Interviewer: The target, a ricin B lectin domain-containing protein from Streptomyces, ends in a phenylalanine, an aromatic ring at the very tip of its chain. That residue lies in the site addressed by our 75-residue minibinder.

The target sequence is: MKNLARSAATLAAAFLAFATLNVAPAQAADTVGRVANYSSSGTKCLTPEGNRTSNGTVLTFWDCTGSALQTYYQEIGDDRLIHRASGKCVTPKGNGYNTNGAVLTLWDCGARNNTVQSIVMPSRGYYASQARMKYSDKCFTGYGNGTSNGTWVTLWTCGNPIPETQNWGMTTF

The starting binder is: MNEEMKRFYEDILDFIEEKFEDENVIVELYLELGGKRMPVYEAEDLEEFKEAFKEYAEEVEENPDLELFIHIVRL

The two are predicted to dock like this:
Amino acid sequence: MKNLARSAATLAAAFLAFATLNVAPAQAADTVGRVANYSSSGTKCLTPEGNRTSNGTVLTFWDCTGSALQTYYQEIGDDRLIHRASGKCVTPKGNGYNTNGAVLTLWDCGARNNTVQSIVMPSRGYYASQARMKYSDKCFTGYGNGTSNGTWVTLWTCGNPIPETQNWGMTTF
Amino acid sequence: MNEEMKRFYEDILDFIEEKFEDENVIVELYLELGGKRMPVYEAEDLEEFKEAFKEYAEEVEENPDLELFIHIVRL
């Protein structure tokens, strides 16, 4: 089916038709978009510090601008979170995927689905969602529970209820 | 489109074009409202993607509670 909905009138009809559908197909797909935190500080995007892309560059909260430096890609069957502009992977410093306080950086991607770089991104909208290391209980967390521009993104035990510094999503907008 | 959307669009076009040229894919657009995901378009080439993205980016700009997603589906 080529066109599911194409206009404002079609969009409204699609909302009504969707509400009556029995099953939304769960189709495996690659995703591309921004990785954003949603908090009282406003929406912030996962951003390499200083717009650098060298290995070890720290990832921070920064205002979303639509820049390629804030765009990430995740291929179906591969849990690495790939920085589109550099081709590098989101990687906890010192391979600390299971370490509270480990700082997230850009680093050359290892093998597909490797333990250190495997990340479960939320599959639904940005409210009350966590980005989590696949092989630990550590979530993307602002240093010191911060959410302001320039805050380093670290790993910390996933909270419940979800603290706003851990409220992340992967969307286009 | 606002400036963020426009910059993203201009940047992503080369990536999407490469996917269509190098792989056998379709590009699906989804809108999400209050956790409910609605598929809205399946683009089979770059020109269809361009038209659809602009339309649905405008919908998100007009209704900030909507979220837009791009999925790339290998056939």

How should we read what follows?

Designer: Structures and outcomes alike are computed, so the effects are plausible but untested predictions. Each trial is compared with the parent sequence, the best design up to that point.

Interviewer: What happens with F8V in the binder's first helix, plus L68I, H71Q and I72V in its third strand?

Designer: Predicted affinity increases, and all four swaps are kept. Binder Phe8 lay against target Gly66, Thr172 and Phe173. The smaller valine gives up Thr172 and a backbone hydrogen bond to Gly66, but touches target Arg34. Binder Ile68 adds a backbone bond to target Thr171, Gln71 loses touch with target Thr31, and Val72 preserves the backbone pairing with target Asp30. Valine and isoleucine suit strands, which may help, but no swap can be credited alone.

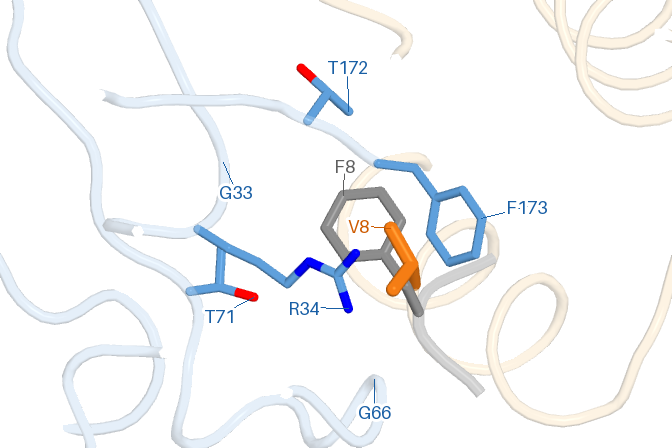
F8V near target Arg34, Gly66 and Phe173, with the old side chain gray, the new one orange and target residues blue. Only one of the repeated predictions is pictured each time, with dashes for its possible hydrogen bonds; the text goes by what most predictions agree on, which may be fewer bonds.

Interviewer: What about E4K, P39L, E55K and I68L?

Designer: The variant is predicted to bind worse, so the parent stays. Binder Glu4 and Glu55 formed salt bridges with target Arg34 and Arg6, and the lysines lose both, though Lys4 bonds to the backbone of target Cys64. Binder Leu39 loses a faint contact, while Leu68 keeps its backbone bonds. Reversing charges opposite arginines is a plausible cause.

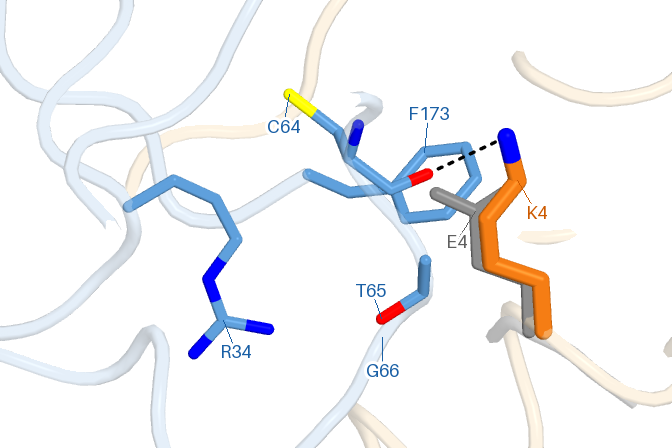
E4K beside target Arg34, Cys64 and Thr65.

Interviewer: And E4R, D14K, R37N and E58D together?

Designer: That is a large predicted loss, and the swaps are dropped. No reliable bound arrangement emerges. In the parent, binder Glu4 pairs with target Arg34, Asp14 grazes target Arg84, and Arg37 bonds to the backbone of target Met170. Positive charges at binder positions 4 and 14 could repel those arginines.

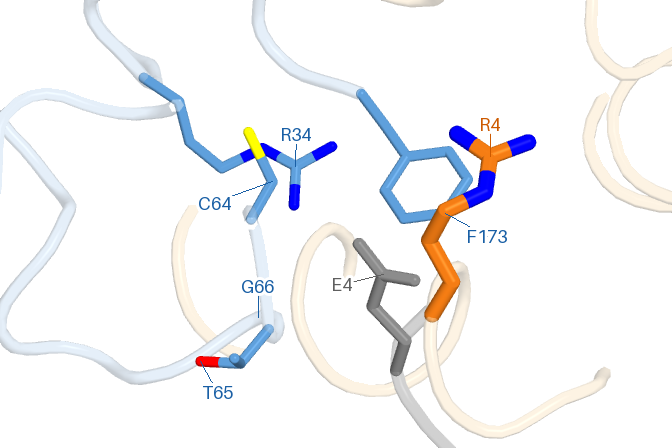
E4R overlaid on the parent's pose, near target Arg34 and Phe173.

Interviewer: What does D11V do in the first helix?

Designer: It is predicted to be tolerated, with no clear gain, and the parent stands. Valine retains the aspartate's packing against target Ala68 and Thr71, but loses its hydrogen bond to Thr71 and salt bridge to target Arg84. Binder Asp14 takes over that bridge, perhaps compensating.

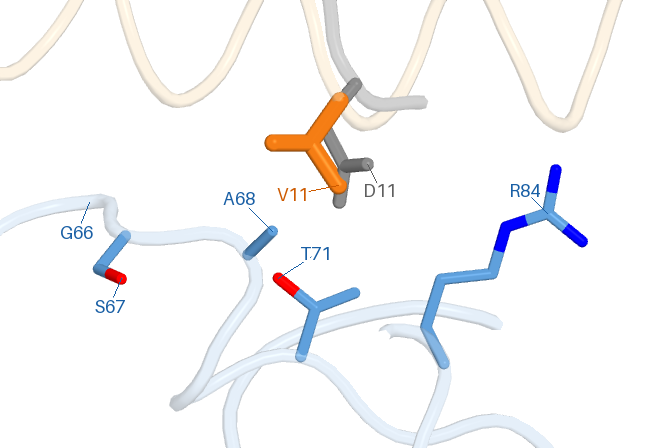
D11V among target Ala68, Thr71 and Arg84.

Interviewer: How do E4L and Q71Y fare?

Designer: Predicted affinity decreases sharply, so neither is kept. Unlike glutamate, binder Leu4 cannot pair with target Arg34, and it also loses contact with target Phe173. Binder Tyr71 reaches target Thr31 as well as Ala29, but that extra packing apparently cannot offset the pair's costs.

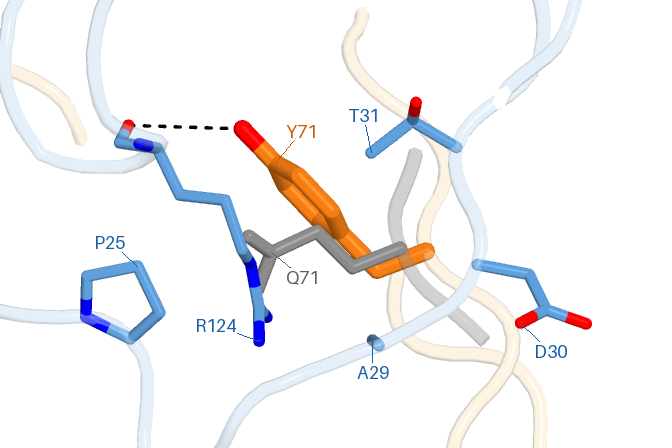
Q71Y next to target Ala29, Asp30 and Thr31.

Interviewer: What about I12P, within the first helix?

Designer: It is predicted to be severely damaging and is discarded. Binder Ile12 rested against target Val32 and Thr172. With proline the binder shifts, position 12 meets target Phe173 instead, and binder Glu4 loses its salt bridge and packing. Proline lacks the amide hydrogen that a helix needs, so it probably distorts this one.

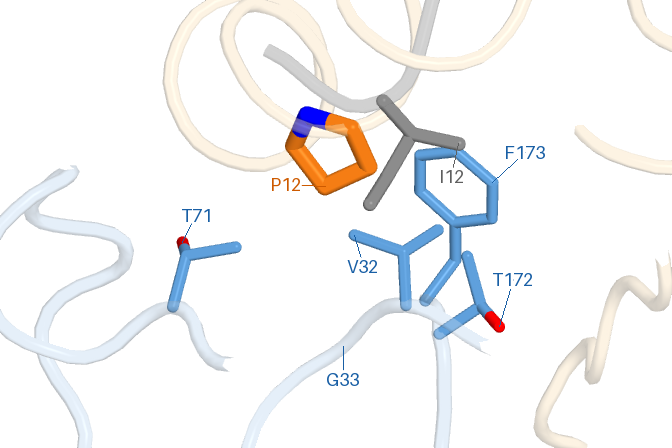
I12P with target Val32, Thr172 and Phe173.

Interviewer: And A57L, in the second helix?

Designer: This one is predicted to be advantageous and joins the parent sequence. The alanine had no consistent target contact, whereas leucine reaches target Phe173. Binder Phe53 also gains contact with target Thr172. The longer nonpolar side chain likely helps bury the terminal ring.

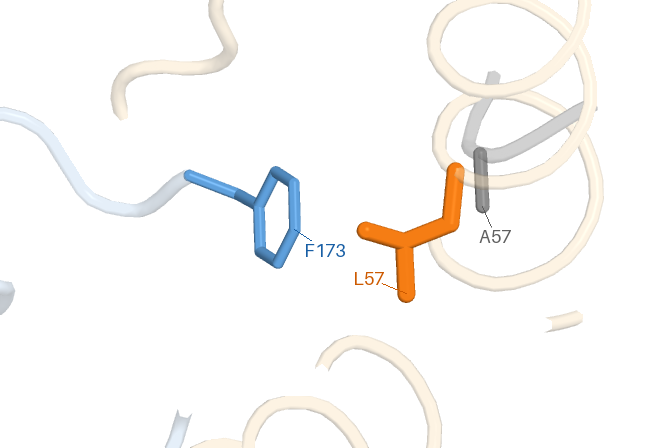
A57L beside target Phe173.

Interviewer: What comes of V8F, D11K, G34T and I70Y?

Designer: They bring a steep predicted loss and are set aside. The binder has no dependable placement, so I can only reason from the parent. Binder Lys11 replaces an acid paired with target Arg84, and rings at positions 8 and 70 may crowd target Thr172 and Phe173, although the starting design accommodated Phe8. Binder Gly34 only brushed target Tyr126 and Tyr127.

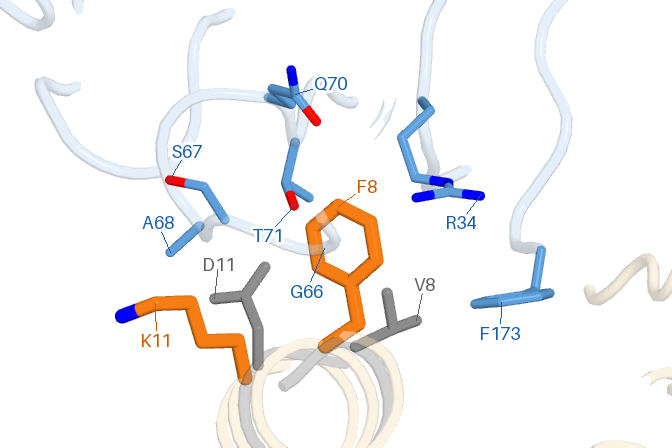
V8F and D11K overlaid on the parent's pose, near target Arg34, Ala68, Thr71 and Phe173.

Interviewer: What does E59R do in the second helix?

Designer: Predicted affinity is essentially unchanged, and the parent remains. The glutamate hardly touched target Arg6, and the arginine finds no lasting partner, so charge seems to matter little here.

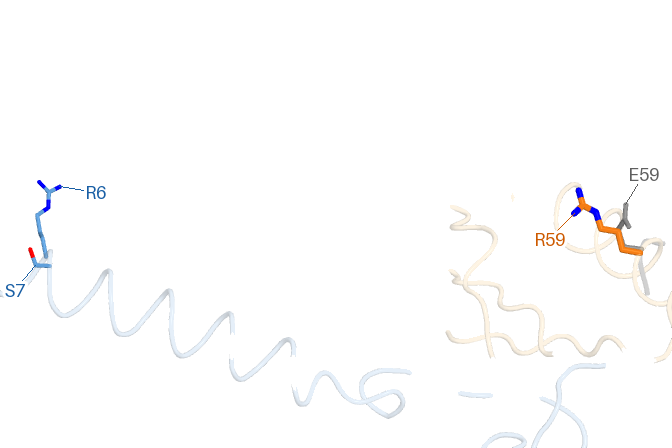
E59R near target Arg6 and Ser7.

Interviewer: And E48I, in the same helix?

Designer: It is predicted to be tolerated, though it isn't adopted. Isoleucine gives up the glutamate's packing and salt bridge with target Lys2 and makes no stable replacement. That bridge appears dispensable, perhaps because binder Glu44 also pairs with Lys2.

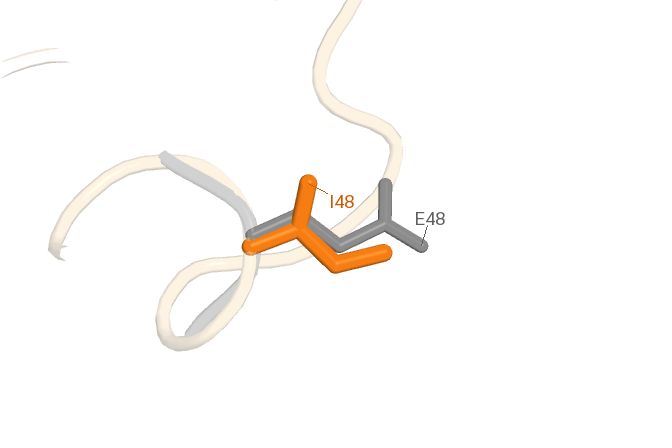
E48I, with the old binder overlaid on the new pose and no target residue close enough to draw.

Interviewer: How about F15I in the first helix with E44L in a loop?

Designer: The pair is predicted to bind far worse and is dropped. Binder Phe15 spanned target Val32, Tyr73 and Arg84, while isoleucine reaches only Arg84. Binder Leu44 loses the salt bridge to target Lys2. I suspect the missing ring, which covered a largely nonpolar patch, but the swaps aren't separated.

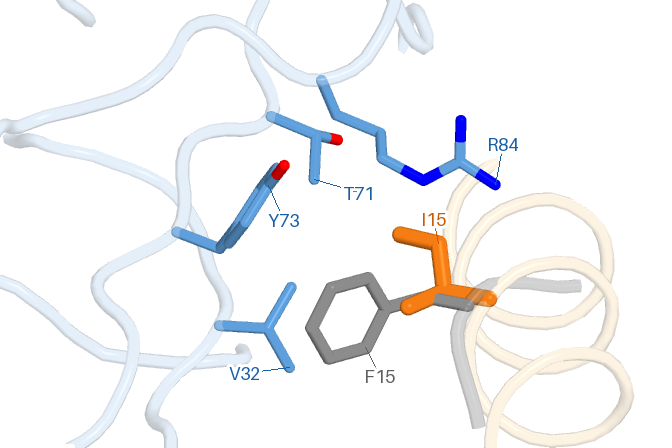
F15I facing target Val32, Tyr73 and Arg84.

Interviewer: What follows from D14Q and E67Y?

Designer: Predicted affinity decreases greatly, leaving the parent in place. Binder position 14 only skims target Arg84 with either residue. On the third strand, binder Glu67 hydrogen-bonded to target Tyr38, while the tyrosine leaves that partner to lie against target Thr171 and Phe173. The lost bond or the reduced negative charge may be responsible.

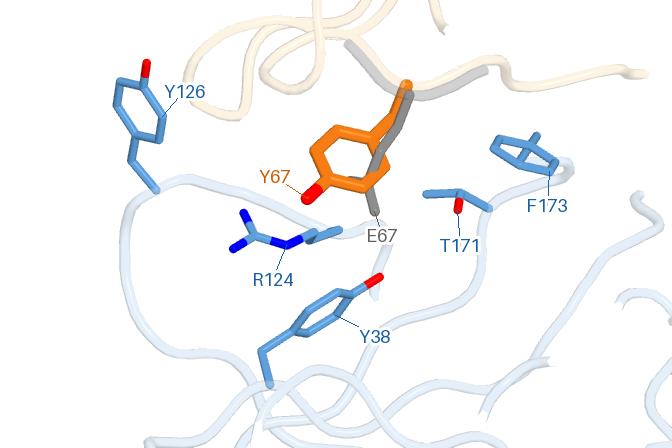
E67Y among target Tyr38, Thr171 and Phe173.

Interviewer: And R7T, V8T, I12Y and F53H?

Designer: Together they are predicted to be highly damaging, and none is retained. No trustworthy complex emerges. Binder Arg7 bonded to the backbone of target Thr65, Val8 touched target Phe173, and Ile12 and Phe53 met target Thr172. Adding polar groups, and bulk at position 12, plausibly disrupts that nonpolar cluster.

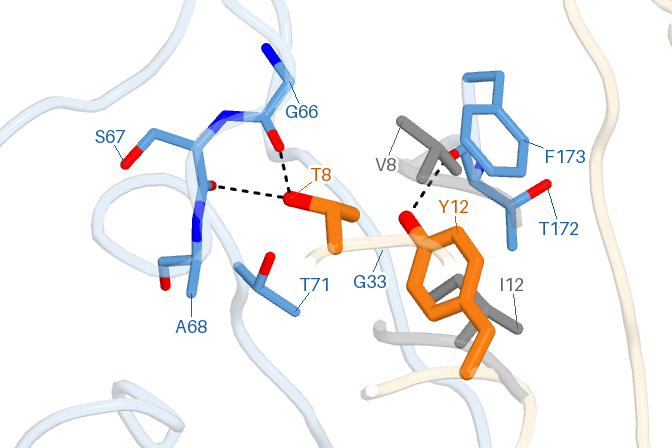
V8T and I12Y overlaid on the parent's pose, near target Gly66, Thr172 and Phe173.

Interviewer: What happens when D11V is combined with I70V?

Designer: There is a predicted gain, and both enter the parent sequence. Binder Val11 again trades polar bonds for simple packing against target Ala68 and Thr71. Val70 keeps the isoleucine's backbone bond and packing with target Thr172, and binder Glu67 gains a salt bridge to target Arg34. D11V alone was neutral and also produced that bridge, hinting that the smaller residue at 70 helps. However, that earlier parent lacked Leu57, and the contacts don't settle the cause.

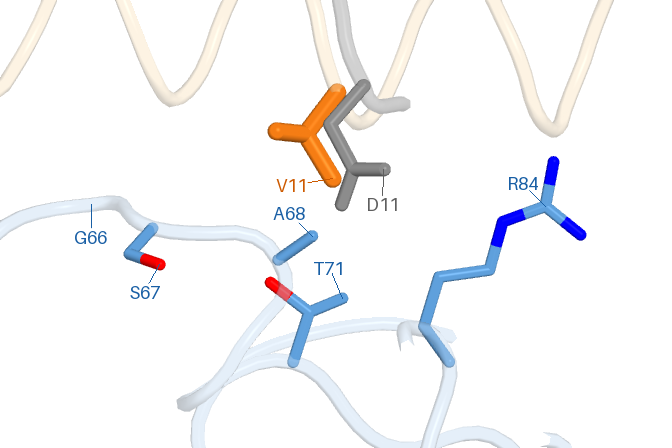
D11V beside target Ala68, Thr71 and Arg84.

Interviewer: What about Y56F, in the second helix?

Designer: Predicted binding stays about level, so the tyrosine remains. Removing its hydroxyl loses a hydrogen bond to the backbone of target Ala5, and the ring now scarcely touches that residue. The bond seems to contribute little.

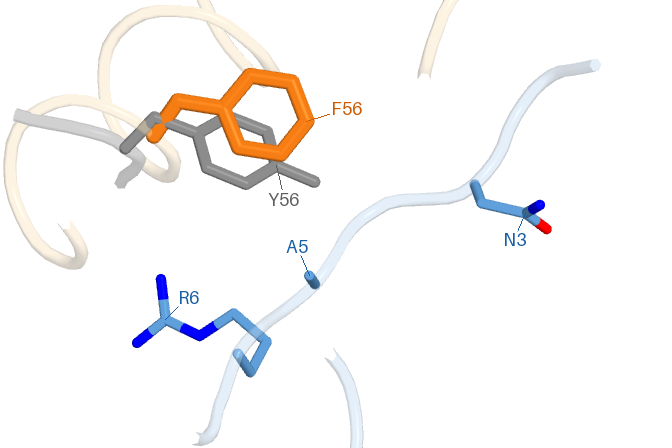
Y56F near target Asn3, Ala5 and Arg6.

Interviewer: And E44D, in the loop?

Designer: That swap is predicted to be neutral and isn't carried forward. The shorter aspartate preserves the glutamate's packing and salt bridge with target Lys2, so either acid appears to serve.

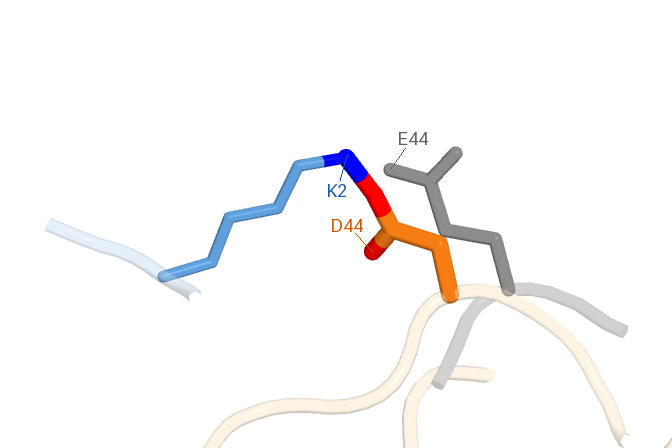
E44D next to target Lys2.

Interviewer: How do E32R, E42D, E67P and R74T fare?

Designer: The variant is predicted to bind much worse, and the parent holds. The binder shifts, and Pro67 loses all the glutamate's contacts, including those with target Arg34 and Tyr38. Proline may also disturb the strand. Binder Thr74 trades a salt bridge with target Asp30 for a backbone bond to target Gln27, Arg32 bonds to target Ser123, and Asp42 remains marginal. The new bonds apparently don't compensate.

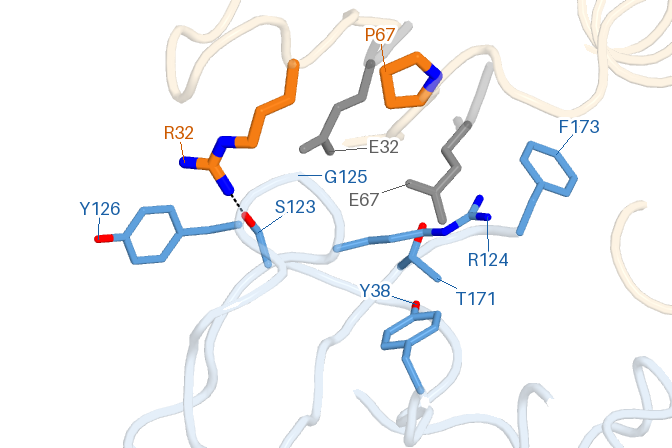
E67P and E32R with target Tyr38, Ser123, Thr171 and Phe173.

Interviewer: Which design comes out best overall?

Designer: The one carrying F8V, D11V, A57L, L68I, I70V, H71Q and I72V. It is predicted to bind far better than the start, with a confidently modelled interface.

Its sequence is: MNEEMKRVYEVILDFIEEKFEDENVIVELYLELGGKRMPVYEAEDLEEFKEAFKEYLEEVEENPDLEIFVQVVRL

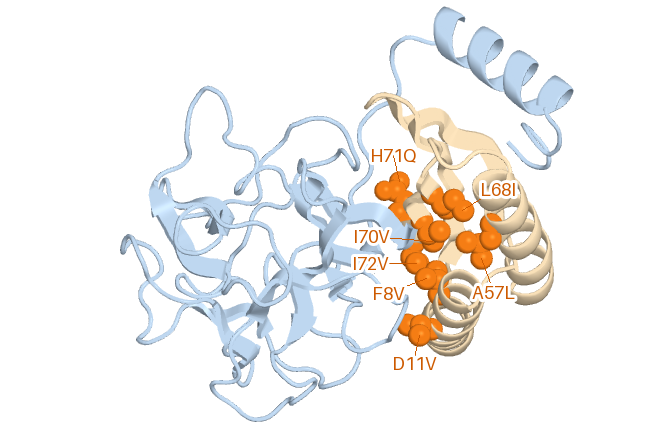
The whole final complex, with the target pale blue, the binder pale orange and side chains that differ from the start as orange spheres.

Interviewer: So what does this target want from a binder?

Designer: The predictions favor a nonpolar cradle around target Thr172 and Phe173, built from binder Met5, Val8, Ile12, Phe53, Leu57 and Val60. Leucine at 57 is the clearest individual predicted gain. Alongside it, they favor compact branched residues at binder positions 68, 70 and 72, whose backbones bond to target Thr172, Phe173 and Asp30, and an aromatic ring at binder position 15 over target Val32 and Tyr73.

They also favor acids at binder positions 4 and 67 facing target Arg34, and acids near target Arg84, supplied by binder Asp14 and Glu18 when position 11 is valine. Binder positions 48, 56 and 59 look more forgiving.

The predictions argue against proline at binder position 12. With less certainty, since these swaps came in groups, they also argue against removing the acids at 4 and 67, placing positive charges opposite the target's arginines, losing the ring at 15, and forcing bulky or polar side chains in beside the target's final residues.